Side-chain edits to a minibinder against a Sporosarcina sterol-binding protein

The site on this sterol-binding protein from Sporosarcina posed a mixed chemical problem. Phenylalanine, methionine and leucine side chains formed a greasy helical patch, while a neighbouring strand and loop presented lysines and bare backbone. A binder had to cover the nonpolar surface without stranding the polar groups beside it.

The target sequence was: MVIEYEKGLQQTWLEIERKLNDDSAPIQGLNVSYGFNLSGEESGNYVLVFADNQASVTAKETDEADCTLTMKVEDFYKLLAGKLNTTTAFMMGKLKVKGSLGLALKLENILTQYRF

The 94-residue starting binder was: SSLKEILKESLLIFKRAFFFFLAKFVEERKANGEPENEDEANLEFVIDEEQIESLDTPEAYVKLAQKYLKGDKKAEKIHEIFLEIFKILKFLIN

Predicted structure:
Amino acid sequence: MVIEYEKGLQQTWLEIERKLNDDSAPIQGLNVSYGFNLSGEESGNYVLVFADNQASVTAKETDEADCTLTMKVEDFYKLLAGKLNTTTAFMMGKLKVKGSLGLALKLENILTQYRF
Amino acid sequence: SSLKEILKESLLIFKRAFFFFLAKFVEERKANGEPENEDEANLEFVIDEEQIESLDTPEAYVKLAQKYLKGDKKAEKIHEIFLEIFKILKFLIN
């Protein structure tokens, strides 16, 4: 029997950053920052920046981000897998947004173009 | 949970649905190339969770709708439906 541990949250972010940079066409021309306040067993605060046709992730406070998403880590993994209904998650309060909801919708569109 | 608690939860979900509708409308309007001027092109729907929770009166709903939906007859009809549902939920809670 193989016990499969989930990747650590930091390792997951390294993979996200790598895949976004391997094929940066969906983020081309963007200059925007996204905050993620993730809660649960592996909580953490992260800022994802799209600039210069590149993505970068930093573990830091999200106060200055253009759009900040607050959610449980388990829902974040569902989002990455394309298994989170983000409309329902927002309506039920499972996904909280501070800043531009338009940027949040754009982020969902970007992320669904990748397989994480 | 009590009926009143269920109705309060329904009201919160309804408020969030209304904010989501406003955000979708603003973004779709931008994508369709119809704002004609810089003020309309720069209109952003910015949200704070405290703002959602504090949306408590029909007058506040109307003010938000007028700011973001102005001049779109179809969207104003949809807003009127939201307003009627909001009024019903508030009545049932009280």

All structures and binding outcomes here were predicted by computer, and none was measured. Each variant was made from the best design so far, called the parent.

In the starting model, the binder's first helix laid Ile13, Arg16, Ala17, Phe20, Ala23 and Glu27 across the helical patch. Binder residues 45 to 49 ran alongside the target's strand and loop, from Lys96 to Leu101.

Introduced into the starting design, arginine 16 to tryptophan and isoleucine 52 to phenylalanine produced a large predicted loss in binding. Arg16 had rested against target Phe90 and Met91 and hydrogen bonded to the backbone of Phe90 and Leu95, while Ile52, in the third helix, only grazed Phe90. The variant could not be placed reliably on the target, so its contacts were unknown, and neither edit could be singled out.

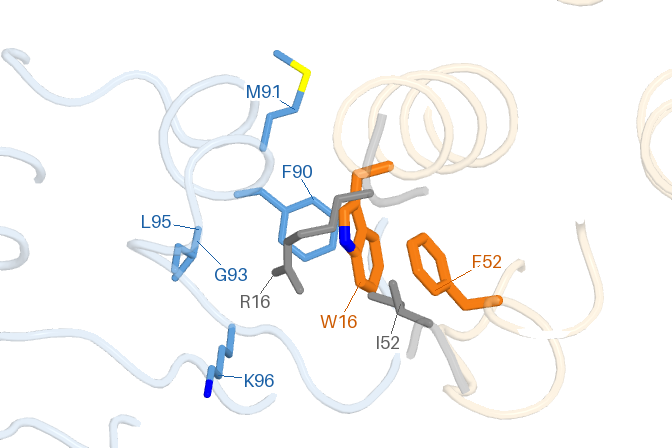
Arginine 16 to tryptophan and isoleucine 52 to phenylalanine, with old side chains in gray, new ones in orange and target residues, including Phe90, Met91 and Leu95, in blue. Throughout, dashed lines are the polar contacts of just the one model drawn; some don't hold up in repeat predictions, and the text doesn't count them.

The variant with glutamate 44 to lysine and glutamate 49 to isoleucine, modelled with the target, was seemingly a much weaker binder. Glu44, in the binder's loop, had brushed target Ser100. Glu49, in the third helix, had lain against target Lys96 and hydrogen bonded to the Val97 backbone. No dependable complex emerged. Making the binder more positive near the target's lysines may have been unfavorable.

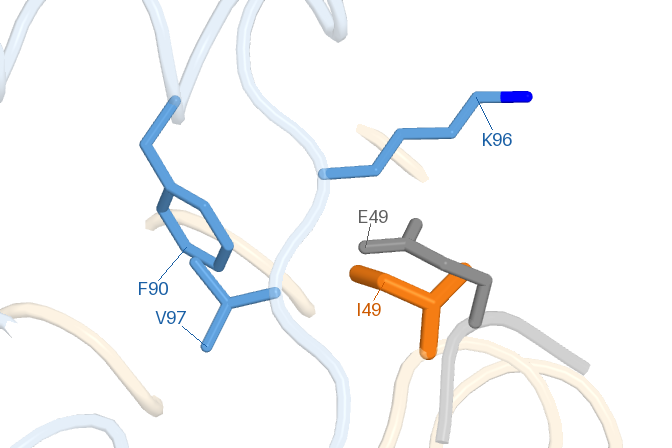
Glutamate 49 to isoleucine, with target Phe90, Lys96 and Val97.

Predicted binding after arginine 16 to threonine was, tentatively, much reduced. The binder's position became uncertain, this time from a single edit. Threonine was probably too short to lie along target Phe90 and Met91 and still reach the backbone carbonyls.

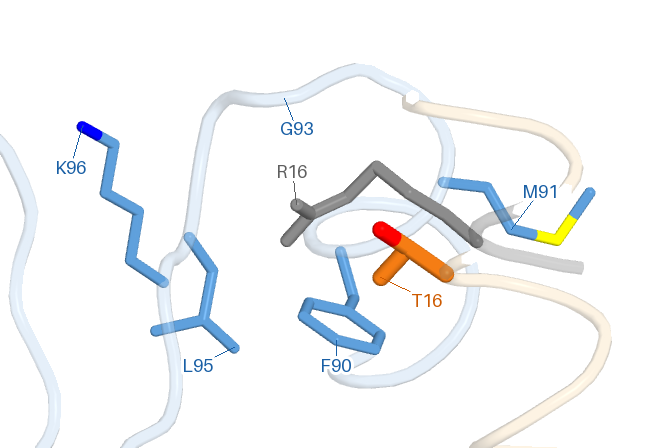
Arginine 16 to threonine, with target Phe90, Met91 and Leu95.

With glutamate 27 to methionine, the modelled complex seemed about as tightly bound as before. Methionine kept the first helix's contact with target Gly102 and also reached Leu105. The extra nonpolar contact brought no evident benefit, and the edit was not kept.

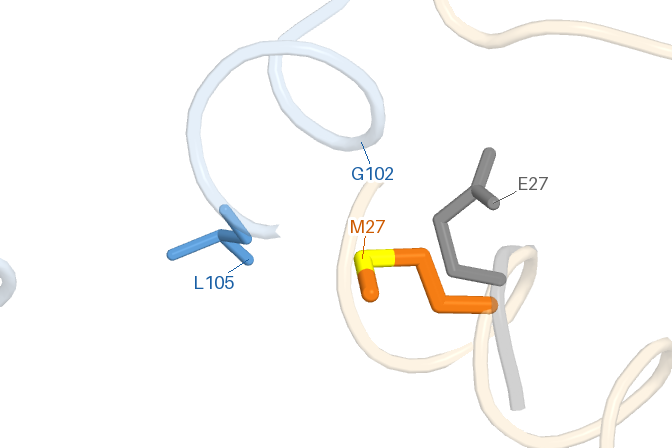
Glutamate 27 to methionine, with target Gly102 and Leu105.

Next, glutamate 27 to lysine was examined with glutamate 49 to tyrosine, and computed binding was greatly diminished. The glutamates had met target Gly102 and the Lys96–Val97 stretch, respectively, and the variant had no trustworthy placement. Charge was again a possible cause, although the bulk of tyrosine could also have mattered.

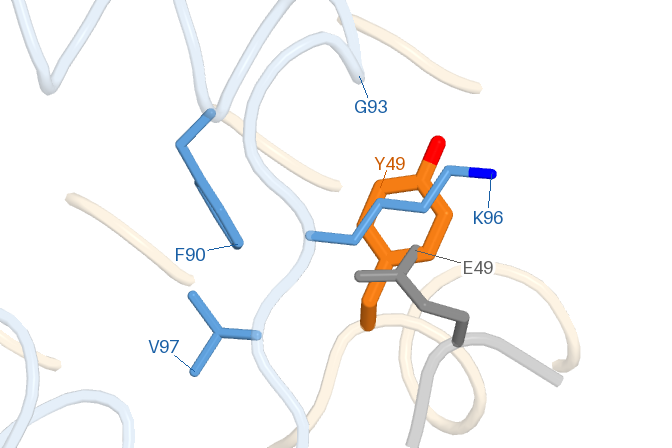
Glutamate 49 to tyrosine, with target Phe90, Lys96 and Val97.

Placed in the parent, arginine 16 to phenylalanine caused a steep loss in predicted binding. No clear arrangement of the complex was obtained. An aromatic ring might look suited to target Phe90 and Met91, but it cannot donate arginine's hydrogen bonds, which suggested that nonpolar bulk was not enough here.

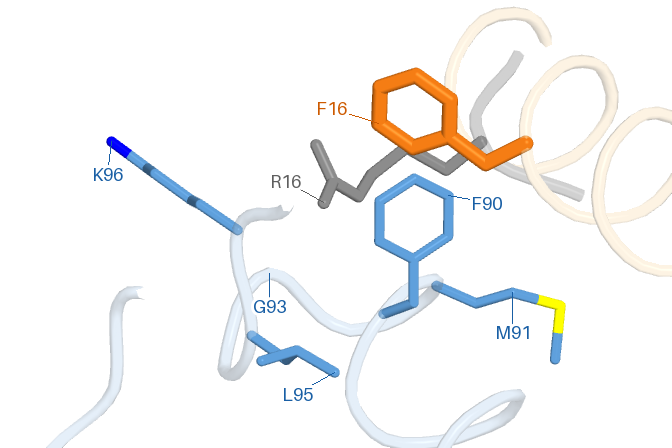
Arginine 16 to phenylalanine, with target Phe90, Met91 and Leu95.

The variant carrying arginine 16 to glycine and isoleucine 47 to lysine appeared in the model to be a far weaker binder. Ile47, in the binder's loop, had nestled among target Phe90, Val97 and Leu101, with a backbone hydrogen bond to Gly99. Lysine would bring a charge into that nonpolar space. However, the new contacts could not be established, and losing Arg16 might alone have explained the result.

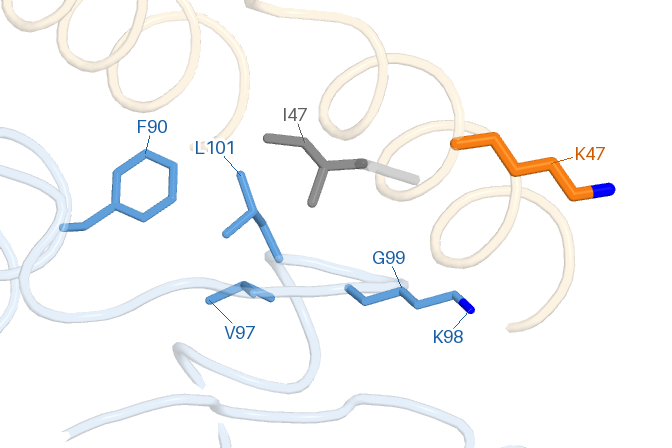
Isoleucine 47 to lysine, overlaid on the parent's pose, with target Phe90, Val97, Gly99 and Leu101.

After arginine 16 to leucine and isoleucine 52 to valine, binding was tentatively predicted to be sharply reduced. The model again left the binder's placement unresolved. Leucine's side chain could not hydrogen bond to the target backbone, a likelier cause than shortening Ile52 at the edge of target Phe90, though the edits were not separated.

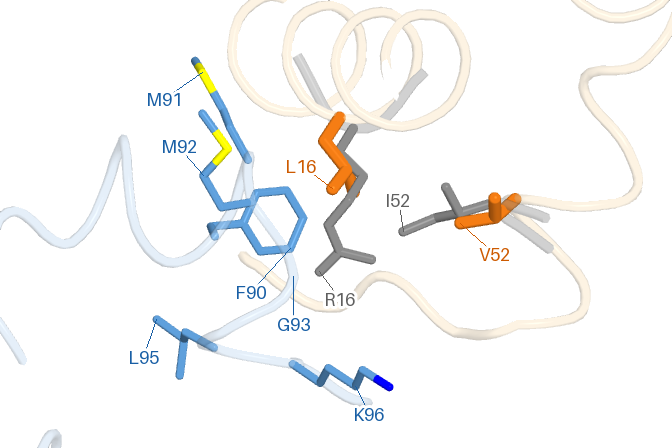
Arginine 16 to leucine and isoleucine 52 to valine, overlaid on the parent's pose, with target Phe90, Met91 and Leu95.

With phenylalanine 20 to valine and isoleucine 47 to valine, the modelled complex seemed far more tightly bound. In the first helix, Val20 still met target Thr87 and Phe90 but no longer reached Leu105. Val47 gave up target Phe90 while keeping Val97, Leu101 and the backbone bond to Gly99. Elsewhere, binder Ile52 settled against Phe90, and Arg16 lost its bond to target Leu95. Smaller side chains may have let the binder seat more comfortably around Phe90, but neither edit could take the credit alone. This variant became the parent.

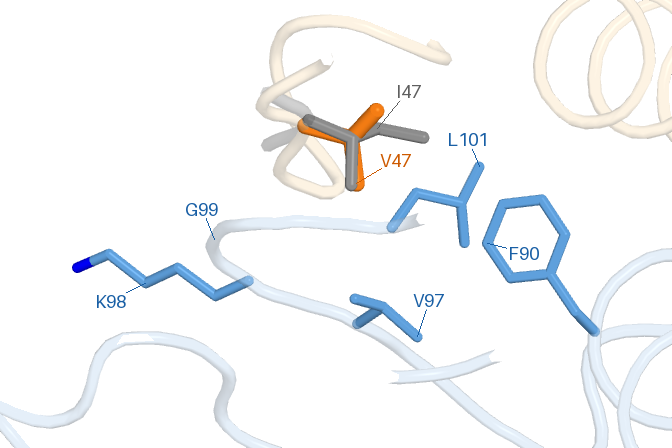
Isoleucine 47 to valine, with target Phe90, Val97, Gly99 and Leu101.

Lysine 90 to arginine, in the binder's fifth helix, was then examined, and predicted binding was essentially unaffected. Neither residue made a lasting contact with the target, and the charge was conserved. The parent was retained.

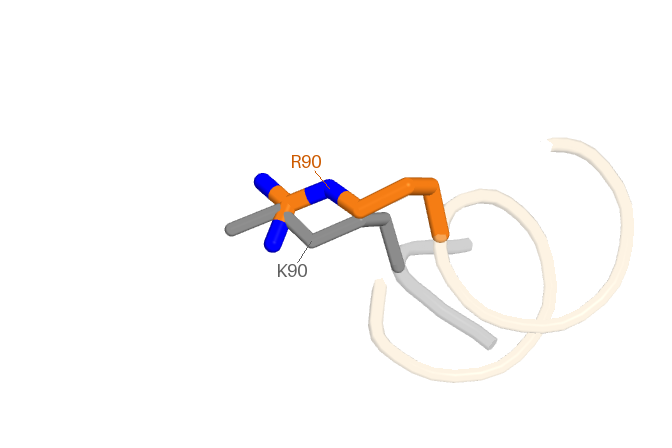
Binder lysine 90 to arginine, with no target residue near enough to draw.

Introduced together, phenylalanine 19 to tryptophan and aspartate 48 to glutamate produced a large loss in computed binding. Either ring at position 19, in the first helix, only skimmed target Phe90 and Leu101. In the binder's loop, Asp48 had lightly touched target Val97 and Lys98, whereas Glu48 brushed only Lys98. Binder Val47 lost its packing against Val97, although Glu49 gained a hydrogen bond to that residue's backbone. The larger side chains may have shifted the loop, and both edits were dropped.

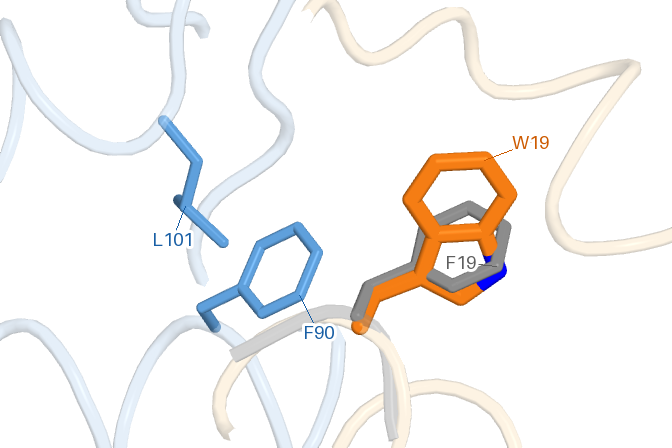
Phenylalanine 19 to tryptophan, with target Phe90 and Leu101.

Modelled in the complex, the variant with alanine 17 to phenylalanine and valine 46 to histidine was seemingly a weaker binder. Phe17 lay against target Met91 as alanine had, and His46 kept the loop's contact with target Gly99 while adding Ser100. These contacts did not explain the loss, and the parent stood.

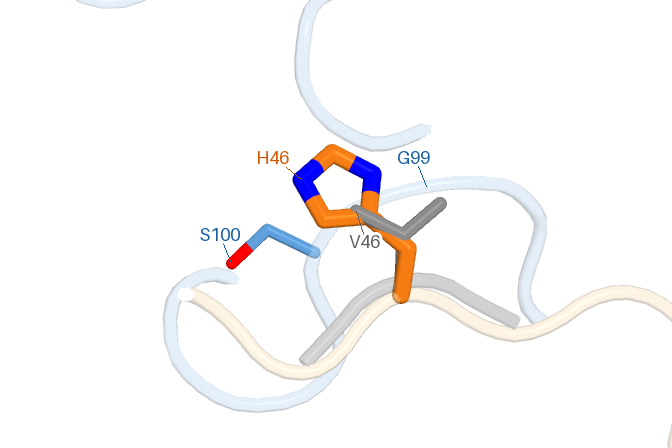
Valine 46 to histidine, with target Gly99 and Ser100.

Predicted binding after arginine 16 to lysine was, tentatively, unchanged. Like arginine in this parent, lysine ran along target Phe90 and Met91 and hydrogen bonded to the Phe90 backbone. This suggested that the position needed a long chain ending in a positively charged donor, though the earlier replacements had been made in a different parent. Arginine was kept.

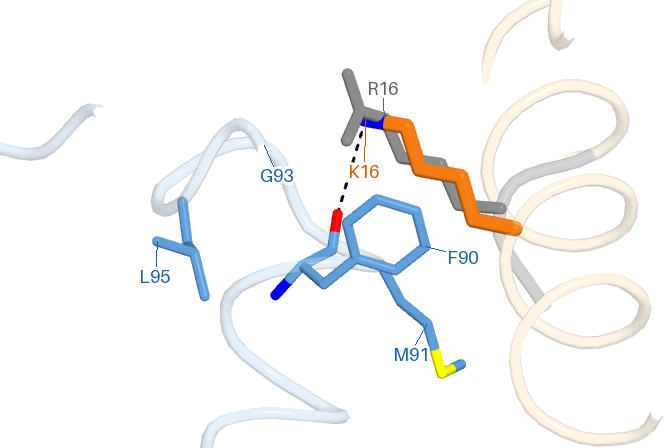
Arginine 16 to lysine, with target Phe90, Met91 and Leu95.

With glutamine in place of phenylalanine 14, the predicted complex seemed more tightly bound. Neither side chain at this first-helix position held a contact with the target, so the interface offered no explanation. An indirect effect on the binder's own fold was possible. The edit was carried forward.

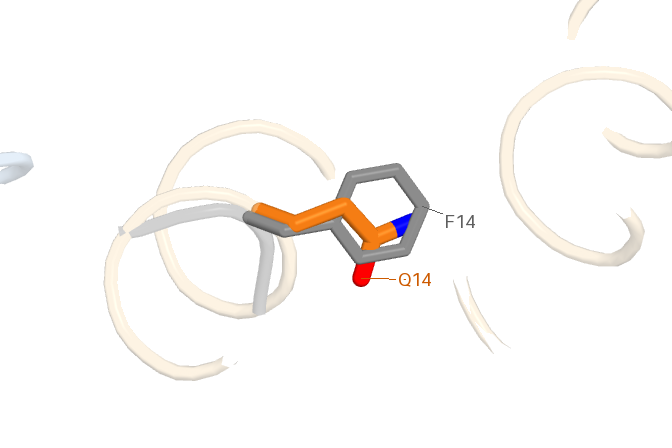
Phenylalanine 14 to glutamine, with no target residue near enough to draw.

When phenylalanine 45 to valine was examined, computed binding was enhanced. In the binder's loop, Phe45 had both leaned on target Leu101 and shared a backbone hydrogen bond with it. Valine kept only the bond. The ring was apparently dispensable, and a beta-branched residue may have favored the extended backbone that pairs with the target. This variant became the parent.

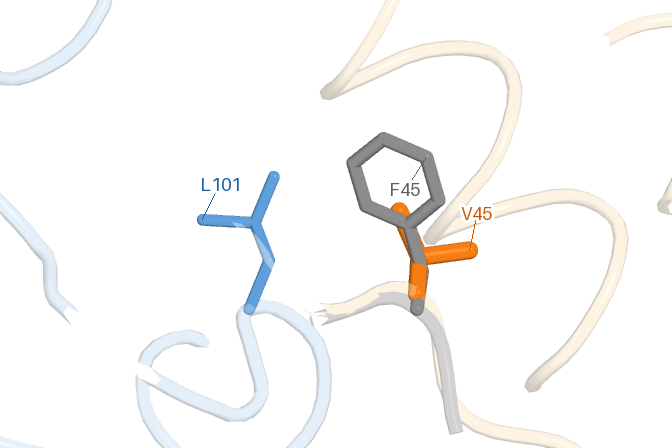
Phenylalanine 45 to valine, with target Leu101.

Introduced into that parent, arginine 16 to methionine and glutamate 49 to tyrosine produced a large predicted loss in binding. Methionine still covered target Phe90 and Met91 but lacked arginine's hydrogen bond, which in this parent went to the Met91 backbone. Tyr49 stayed against target Lys96 and added a bond to the Val97 backbone. Binder Val47 gained contact with target Phe90, while Lys24, Asp48 and Ile52 parted from target Leu105, Lys98 and Phe90, respectively. Losing the donor at 16, the negative charge at 49, or both could have been responsible, and neither edit was kept.

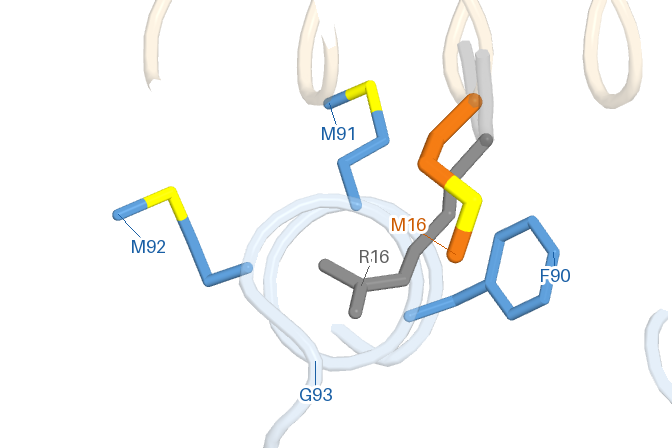
Arginine 16 to methionine, with target Phe90, Met91, Met92 and Gly93.

The best design overall combined phenylalanine 14 to glutamine, phenylalanine 20 to valine, phenylalanine 45 to valine and isoleucine 47 to valine. It was predicted to bind far better than the start, and its interface was modelled with confidence.

Its sequence was: SSLKEILKESLLIQKRAFFVFLAKFVEERKANGEPENEDEANLEVVVDEEQIESLDTPEAYVKLAQKYLKGDKKAEKIHEIFLEIFKILKFLIN

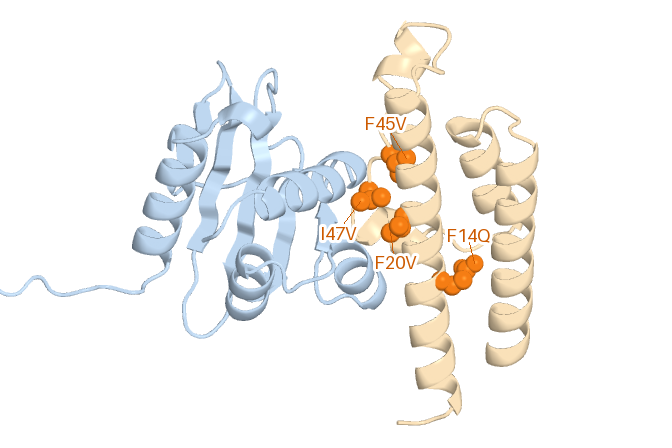
The whole final complex, with the target in pale blue, the binder in pale orange and the side chains that differ from the start as orange spheres.

On the binder's first helix, the predictions favored a long, positively charged hydrogen bond donor at position 16, either arginine or lysine, lying across target Phe90 and Met91 and reaching their backbone. Modest nonpolar side chains surrounded it in the best design, with Ile13 and Ala17 on the target's methionines, Val20 on Thr87 and Phe90, Ala23 on Leu101, and Ile52 meeting Phe90 from the third helix. Away from the interface, glutamine was preferred to phenylalanine at 14.

Along the binder's loop, the predictions favored valines at 45 to 47, with backbone hydrogen bonds to target Leu101 and Gly99. They also supported keeping Glu49 beside target Lys96, although that position was never edited alone. The clearest thing to avoid was a short or nonpolar residue at 16. Paired edits argued less directly against lysine at 47, against trading the interface glutamates for a more positive surface, and against added bulk at 17, 19, 20, 46 and 48. Overall, the predictions favored compact side chains and hydrogen bonds to the target backbone over simply touching more of the target.